# Designing a minibinder for a peptidase A2 domain-containing protein

Target, a peptidase A2 domain-containing protein: MGHVWVKVRIGDPEMRKIIEVDALVDTGATLTVIPQDLARELGLTVTGKSTVMSAGGLLELERTRVWVELEGRGEVIPALISGIIDKVLIGVTTLEVLGLQVDPVTGKLREWTILLY

Starting binder: HFGLPVANPEFAFLRRLFRELMDILQSTPLSRRDRRELQRGLRMLLKARLAILDDGDLSAYRALKGSPGGIRAIERLIRRLRRKRARAAQ

Modelled complex:
Amino acid sequence: MGHVWVKVRIGDPEMRKIIEVDALVDTGATLTVIPQDLARELGLTVTGKSTVMSAGGLLELERTRVWVELEGRGEVIPALISGIIDKVLIGVTTLEVLGLQVDPVTGKLREWTILLY
Amino acid sequence: HFGLPVANPEFAFLRRLFRELMDILQSTPLSRRDRRELQRGLRMLLKARLAILDDGDLSAYRALKGSPGGIRAIERLIRRLRRKRARAAQ
Repeated sequence: MGHVWVKVRIGDPEMRKIIEVDALVDTGATLTVIPQDLARELGLTVTGKSTVMSAGGLLELERTRVWVELEGRGEVIPALISGIIDKVLIGVTTLEVLGLQVDPVTGKLREWTILLY
Repeated sequence: HFGLPVANPEFAFLRRLFRELMDILQSTPLSRRDRRELQRGLRMLLKARLAILDDGDLSAYRALKGSPGGIRAIERLIRRLRRKRARAAQ
């Protein structure tokens, strides 16, 4: 079974530091999730905590704001920080904000509409 | 999988309306005017959803609930466009 990998540019909300990484699209995730080491490298500010439902039950994660660019489309979005992942996970809400979706036939991102957000 | 924050029925409701508009957009030929109106509804719903995800902020949701151009207008739009789709299928 193949995974959907995309190149993403990620930075702090003021775009003082931006890096390009490979990220995994996870349509089962509502919010994008950032590895803790990457959040520290970008100097992301913790804005709160969120309790989320995972396969193992309730989990409390730190929340931040992050600039994310996919397919030439960028926006500042809320995201979670996790110490147990080593790759950025792109959540479904981020795709919706950017006007992108996973094409179920090809497993790649495609434009579905422009929301001007 | 990292799901929704616990006890967020307002987010779930807004997401359901968003999905209803998306179903219409993907399944129904629309005039330019109807498409713009539908896209405006999508933007309003997404903005309110993001505020909830960002810090639990319900103010955009409450503004949409209390505004004649908000949730009620989106629900009327959904009903109107579904009636147009039903007539076109005859």

All structures and binding outcomes here are computer predictions, not measurements.

## The helical face and the N-terminal loop

What does M22H/R43E/L50I do to the starting binder? M22 rests against target W112, R43 against target L115, and L50 against target P78 and V97. Predicted binding is about the same, so the starting binder remains the parent sequence, the best so far and the basis for the next round. H22 keeps its contact and adds a hydrogen bond to target Q101, while E43 has no steady partner and I50 loses P78. Small gains and losses may cancel.

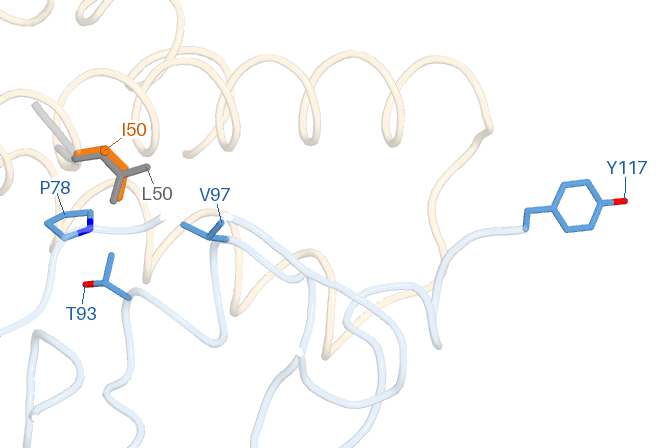
L50I near target P78, T93 and V97, with the old side chain gray, the new one orange and target residues blue. Each close-up shows one of several predicted models, with close polar atoms joined by dashes; a bond that most other predictions lack is treated as absent in the text.

How does G3L/F11S/L50V fare? In the binder's loop, G3 shares a backbone hydrogen bond with target M53. F11 in helix 1 grazes target T30, and L50 in helix 2 meets target P78 and V97. The variant ranks level with the parent sequence and is set aside. L3 trades the hydrogen bond for packing against target V33 and S54, S11 has no lasting contact, and V50 keeps P78. Position 50 seems to tolerate different aliphatic side chains.

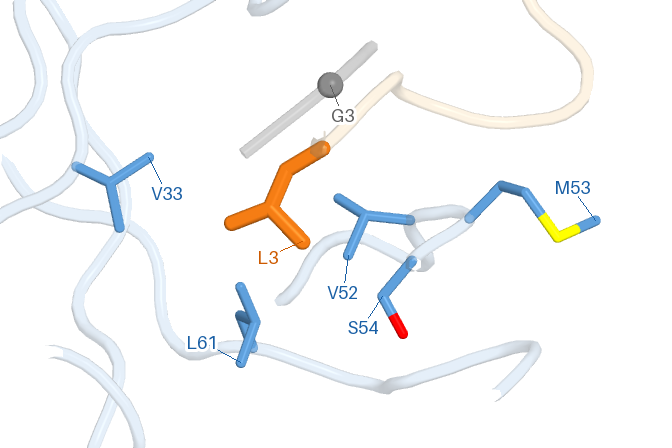
G3L near target V33, M53 and S54, with the old binder laid onto the new pose.

What follows from M22L/L50Y/D54S? M22 touches target W112, and L50 target P78 and V97. D54 has a salt bridge to target R65, a backbone hydrogen bond with R63 and a contact with P78. The mutations are predicted to weaken binding greatly, and the model cannot place the binder reliably. Serine lacks the charge for a salt bridge and tyrosine may crowd its site, but their effects cannot be separated.

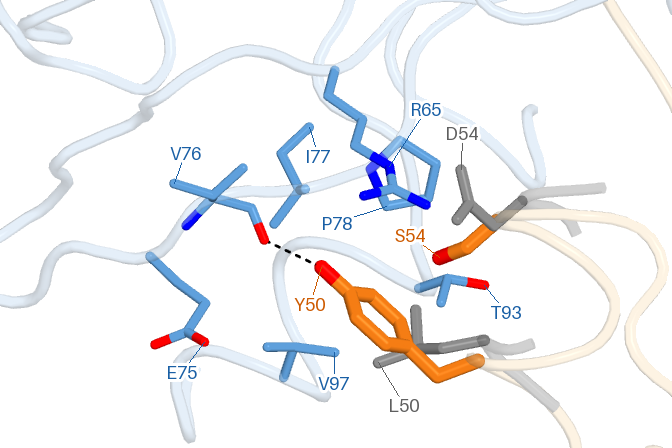
L50Y and D54S beside target R65, P78 and V97.

And F2R/Q26H/L53R? F2 lies among target V33, V52, L61 and L89, Q26 brushes target Q101, and L53 sits against target T30, L31 and T93. This variant is far less likely to bind, by the model, and has no dependable pose. Putting two charged side chains where hydrophobic ones packed is a plausible cause.

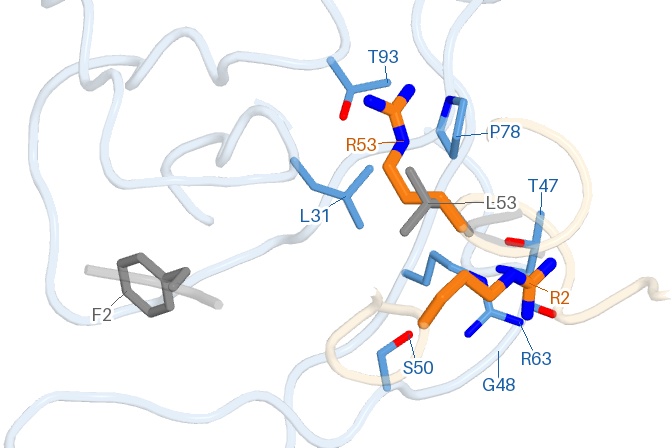
F2R and L53R with target L31, R63, P78 and T93, the variant laid onto the earlier design's pose.

## Around target V92 and E96

What happens with R49M alone? R49, in helix 2, forms a salt bridge with target E96. The mutation is expected to reduce affinity, so arginine stays. M49 finds no steady partner, and although binder R15 now pairs with E96, that apparently does not compensate. This single change suggests that the positive charge at position 49 matters.

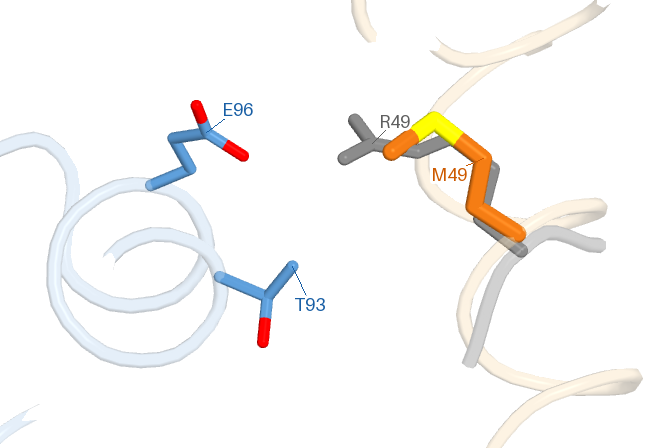
R49M beside target T93 and E96.

What about R15Q? R15, in helix 1, only skims target V92. Predicted binding is essentially unchanged, and the parent sequence stands. Q15 skims the same residue, while some loop contacts rearrange. Unlike R49, this arginine has no salt bridge in the parent sequence, which probably makes it easier to replace.

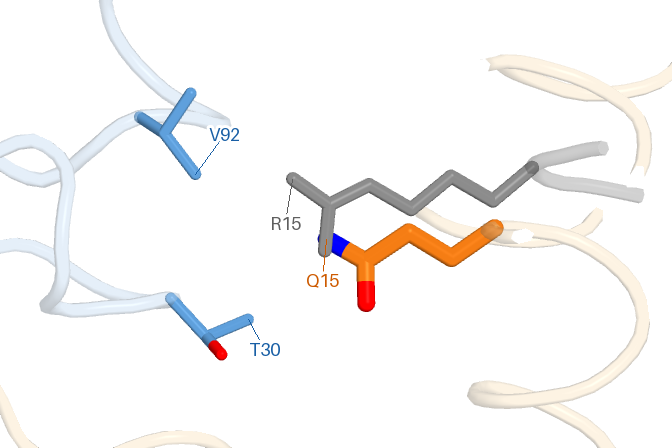
R15Q near target T30 and V92.

## The loop backbone and the helix contacts

Where does F2A/P5R/L25A rank? F2 packs among target V33, V52, L61 and L89, P5 lightly touches target T51, and L25 meets target T113. It ranks higher and becomes the parent sequence. The pose shifts, leaving A2 and A25 with only faint contacts. Binder L4 and R5 now form backbone-to-backbone hydrogen bonds with target T30 and M53 respectively, and G3 bonds to target D26. Proline has no backbone NH to donate, so replacing it, along with the bulky phenylalanine, may let the loop pair with the target. No single mutation can be credited.

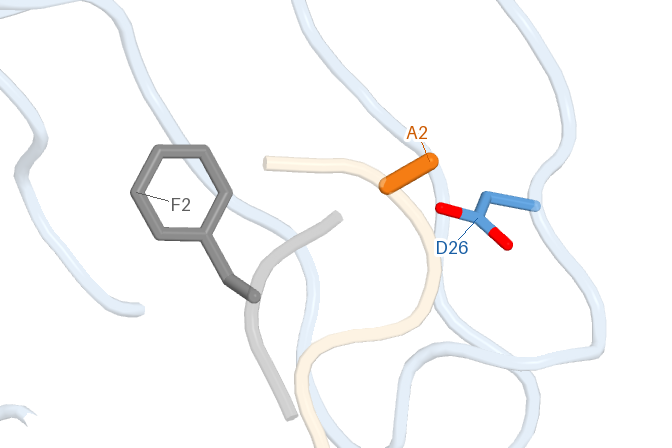
F2A near target D26, with the old binder laid onto the new pose.

How does this parent sequence respond to G3N/R15P/D54E? G3 bonds to target D26, R15 grazes target V92 and E96, and D54 engages target R63, R65 and P78. Predicted binding is much weaker, and the mutations are dropped. N3 loses the D26 bond, and E54 loses the R65 salt bridge despite keeping its charge. Glutamate may be too long for that geometry, and proline may also disturb helix 1.

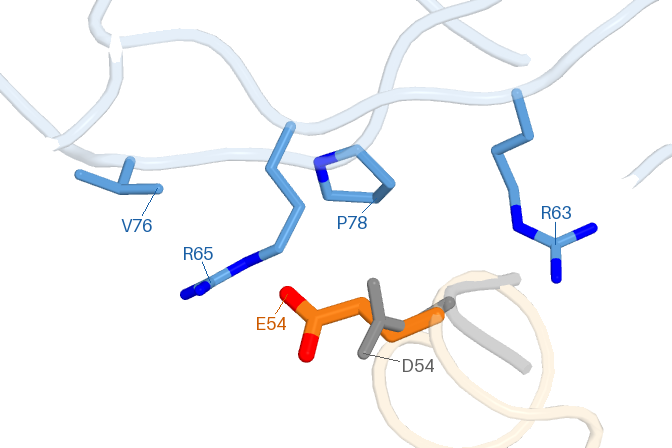
D54E beside target R63, R65 and P78.

What comes of R15H/M22I/L50M? R15 lies at the edge of target V92 and E96, M22 contacts target W112, I114 and L115, and L50 contacts target V97. The combination is predicted to strengthen binding and is carried forward. H15 has no steady contact and I22 keeps only W112, but M50 spans both P78 and V97 on the target. Flexible methionine may fit this nonpolar patch better, though the round does not isolate it.

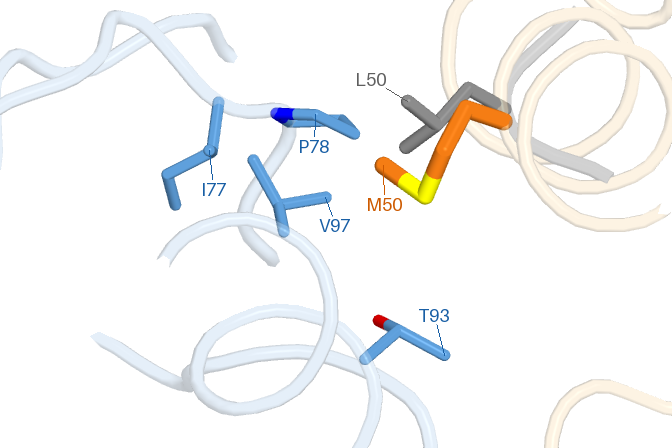
L50M among target P78, T93 and V97.

What is the effect of R5F/V6W/R43G? R5 pairs with the backbone of target M53, V6 bonds to target T30 and nestles against T30 and L31, and R43 just reaches target Y117. The variant ranks far lower, with no trustworthy pose. Tryptophan may be too large for the valine's site, and glycine could destabilize helix 2.

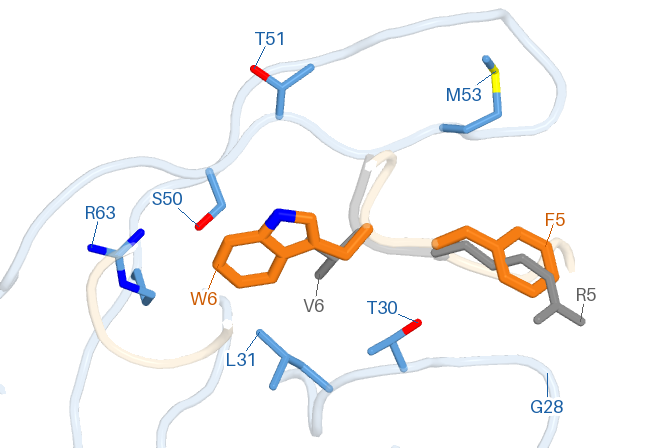
V6W and R5F near target T30, L31 and M53.

How does the loop take G3N/L4I/R5V? G3 has only glancing contacts, L4 bonds to target T30 and lies against V52 and S54, and R5 bonds to target M53. Expected affinity is about the same, so the parent sequence is retained. N3 remains loosely engaged, both backbone bonds survive, and I4 adds one to target G28. Main-chain pairing probably explains why these side chains can vary.

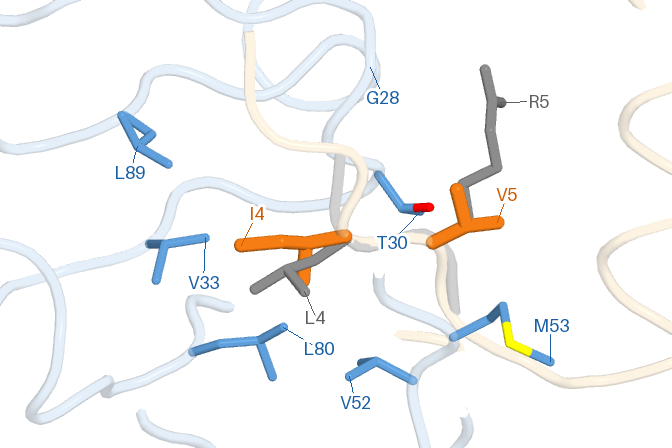
L4I and R5V near target G28, T30, V52 and M53.

## From target R65 to I114

What does I22W/R35N/D54W bring? I22 touches target W112, R35 leans on target I114, and D54 pairs with target R65. Binding is predicted to be far weaker. W22 keeps its contact and W54 spreads over target R65, V76, I77 and P78, but the salt bridge is gone and binder positions 35, 38 and 42 lose their packing against target I114. Added bulk apparently cannot make up for these losses.

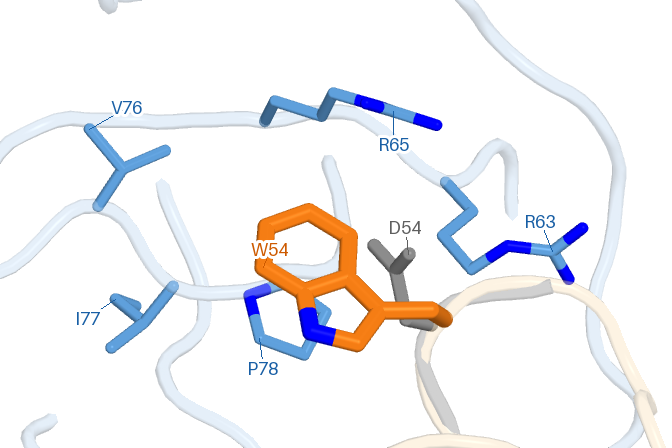
D54W beside target R65, V76, I77 and P78.

How does A7M/L42F/L53E compare? A7 pairs with the backbone of target T51, L42 meets target I114 and L115, and L53 meets target T30, L31 and T93. By the model, the variant is much less likely to bind, and no reliable pose emerges. As in the round with L53R, a charge in this packed site may be costly, although the two enlarged side chains could also clash.

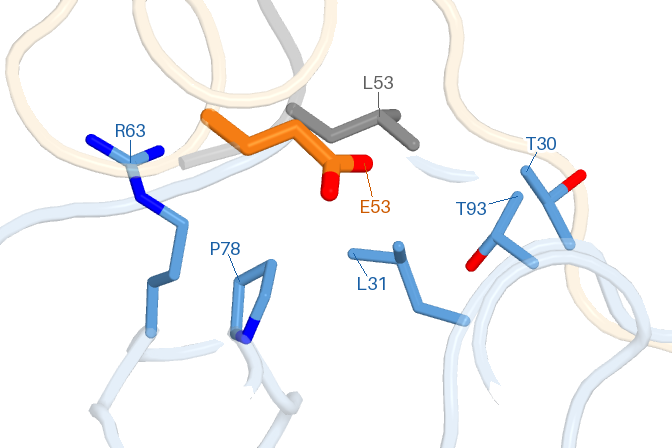
L53E among target T30, L31 and T93.

## Around target T30 and T93

What changes with L4F/V6R/I22M? L4 and V6 both hydrogen-bond to target T30, and I22 rests on target W112. The mutations are expected to reduce affinity sharply. F4 touches T30 without bonding, R6 has no stable partner, and the loop loses its backbone bonds to target T51 and M53. The larger loop side chains probably prevent close pairing.

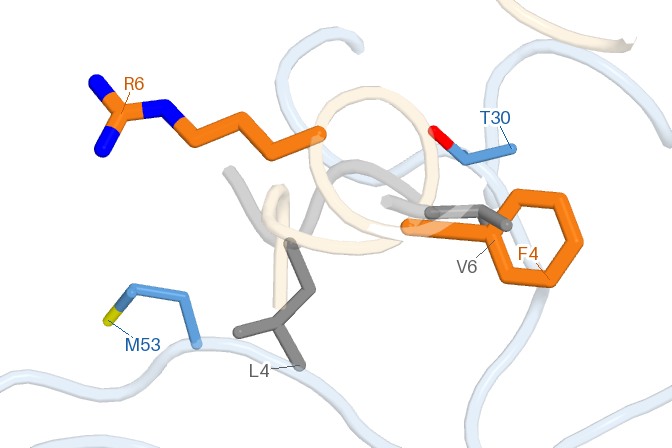
L4F and V6R near target T30 and M53, with the old binder laid onto the new pose.

Where does F11L/F18G/L46F land? F11 lies against target T30 and T93, F18 against target E96 and L115, and L46 against target E96. It ranks far below the parent sequence. L11 only brushes T30, G18 loses its contacts, F46 moves to target V97, and several helix 2 contacts with target I114 disappear. Glycine may both leave a cavity and loosen helix 1, but its share is uncertain.

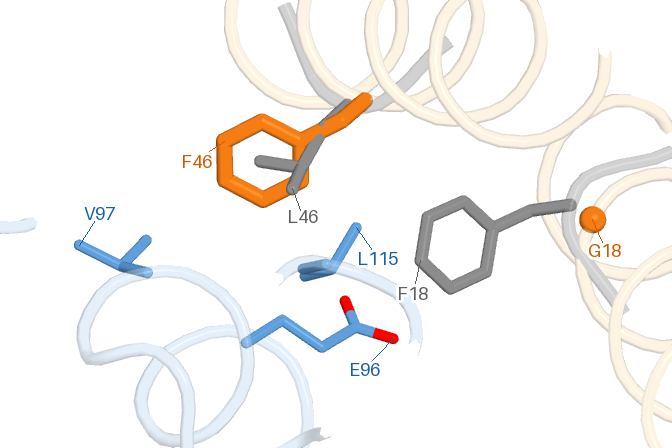
L46F and F18G near target E96, V97 and L115.

What does F11E do by itself? The phenylalanine ring sits on target T30 and T93. The mutation is expected to enhance affinity and joins the parent sequence. E11 hardly contacts T30, while binder L46 gains target V97 and binder M50 gains target T93. Removing the ring may let helix 2 settle closer, though glutamate's own contacts do not explain the gain.

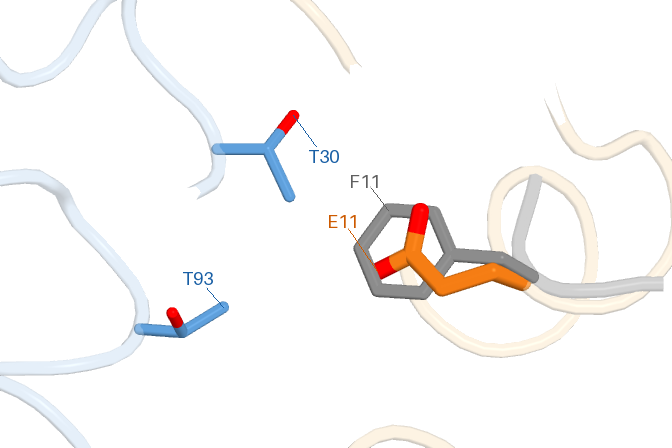
F11E near target T30 and T93.

And V6R by itself? V6 bonds through its backbone to target T30 and fits against T30 and L31. Predicted binding is much weaker, so valine stays. R6 ends up near target R63, and binder A7 loses its packing against target T51. Charge repulsion and extra bulk are likely causes, and this mutation could account for much of the earlier L4F/V6R/I22M result.

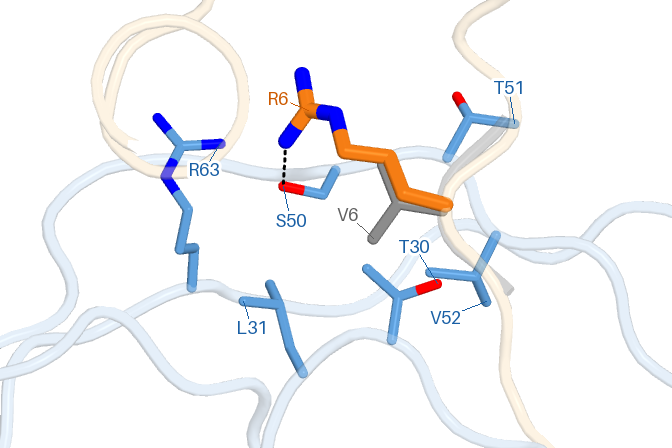
V6R near target T30, L31, T51 and R63.

How does R5Q fare? R5 touches target G28 and shares a backbone hydrogen bond with target M53. The variant ranks about equal, leaving the parent sequence in place. Q5 loses the G28 contact but keeps the bond, suggesting that the backbone matters more here than the charge.

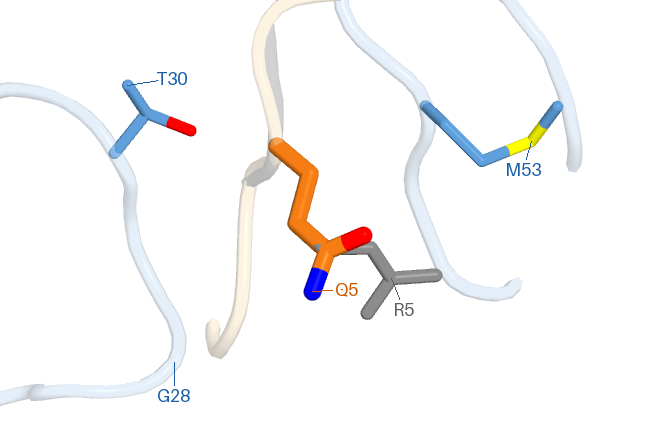
R5Q near target G28, T30 and M53.

## The whole interface

The best design carries F2A/P5R/F11E/R15H/M22I/L25A/L50M. It ranks far higher than the starting binder, and its interface is predicted with confidence.

Its sequence: HAGLRVANPEEAFLHRLFRELIDIAQSTPLSRRDRRELQRGLRMLLKARMAILDDGDLSAYRALKGSPGGIRAIERLIRRLRRKRARAAQ

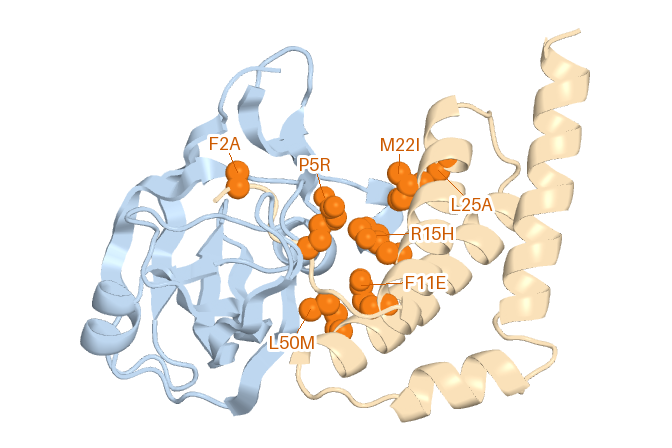
The final complex, with the target pale blue, the binder pale orange and side chains that differ from the start as orange spheres.

The predictions favor a binder loop whose backbone, at positions 4 to 7, pairs with target T30, T51 and M53. Position 5 accepts arginine, glutamine or valine, and position 4 leucine or isoleucine. Position 6 does best with compact, nonpolar valine.

On the binder's helices, they favor hydrophobic F18, I22, L38 and L42 against target W112, I114 and L115, and L46, M50 and L53 across the surface formed by target L31, P78, T93 and V97. Two salt bridges accompany this packing: binder R49 to target E96, and binder D54 to target R65. At binder position 11, glutamate is preferred to phenylalanine.

Single mutations argue against arginine at position 6 and against losing the charge at 49. Combined mutations suggest, less firmly, avoiding a charge at 53, a replacement for aspartate at 54, aromatic bulk at 4, 6 or 50, and glycine or proline within the helices.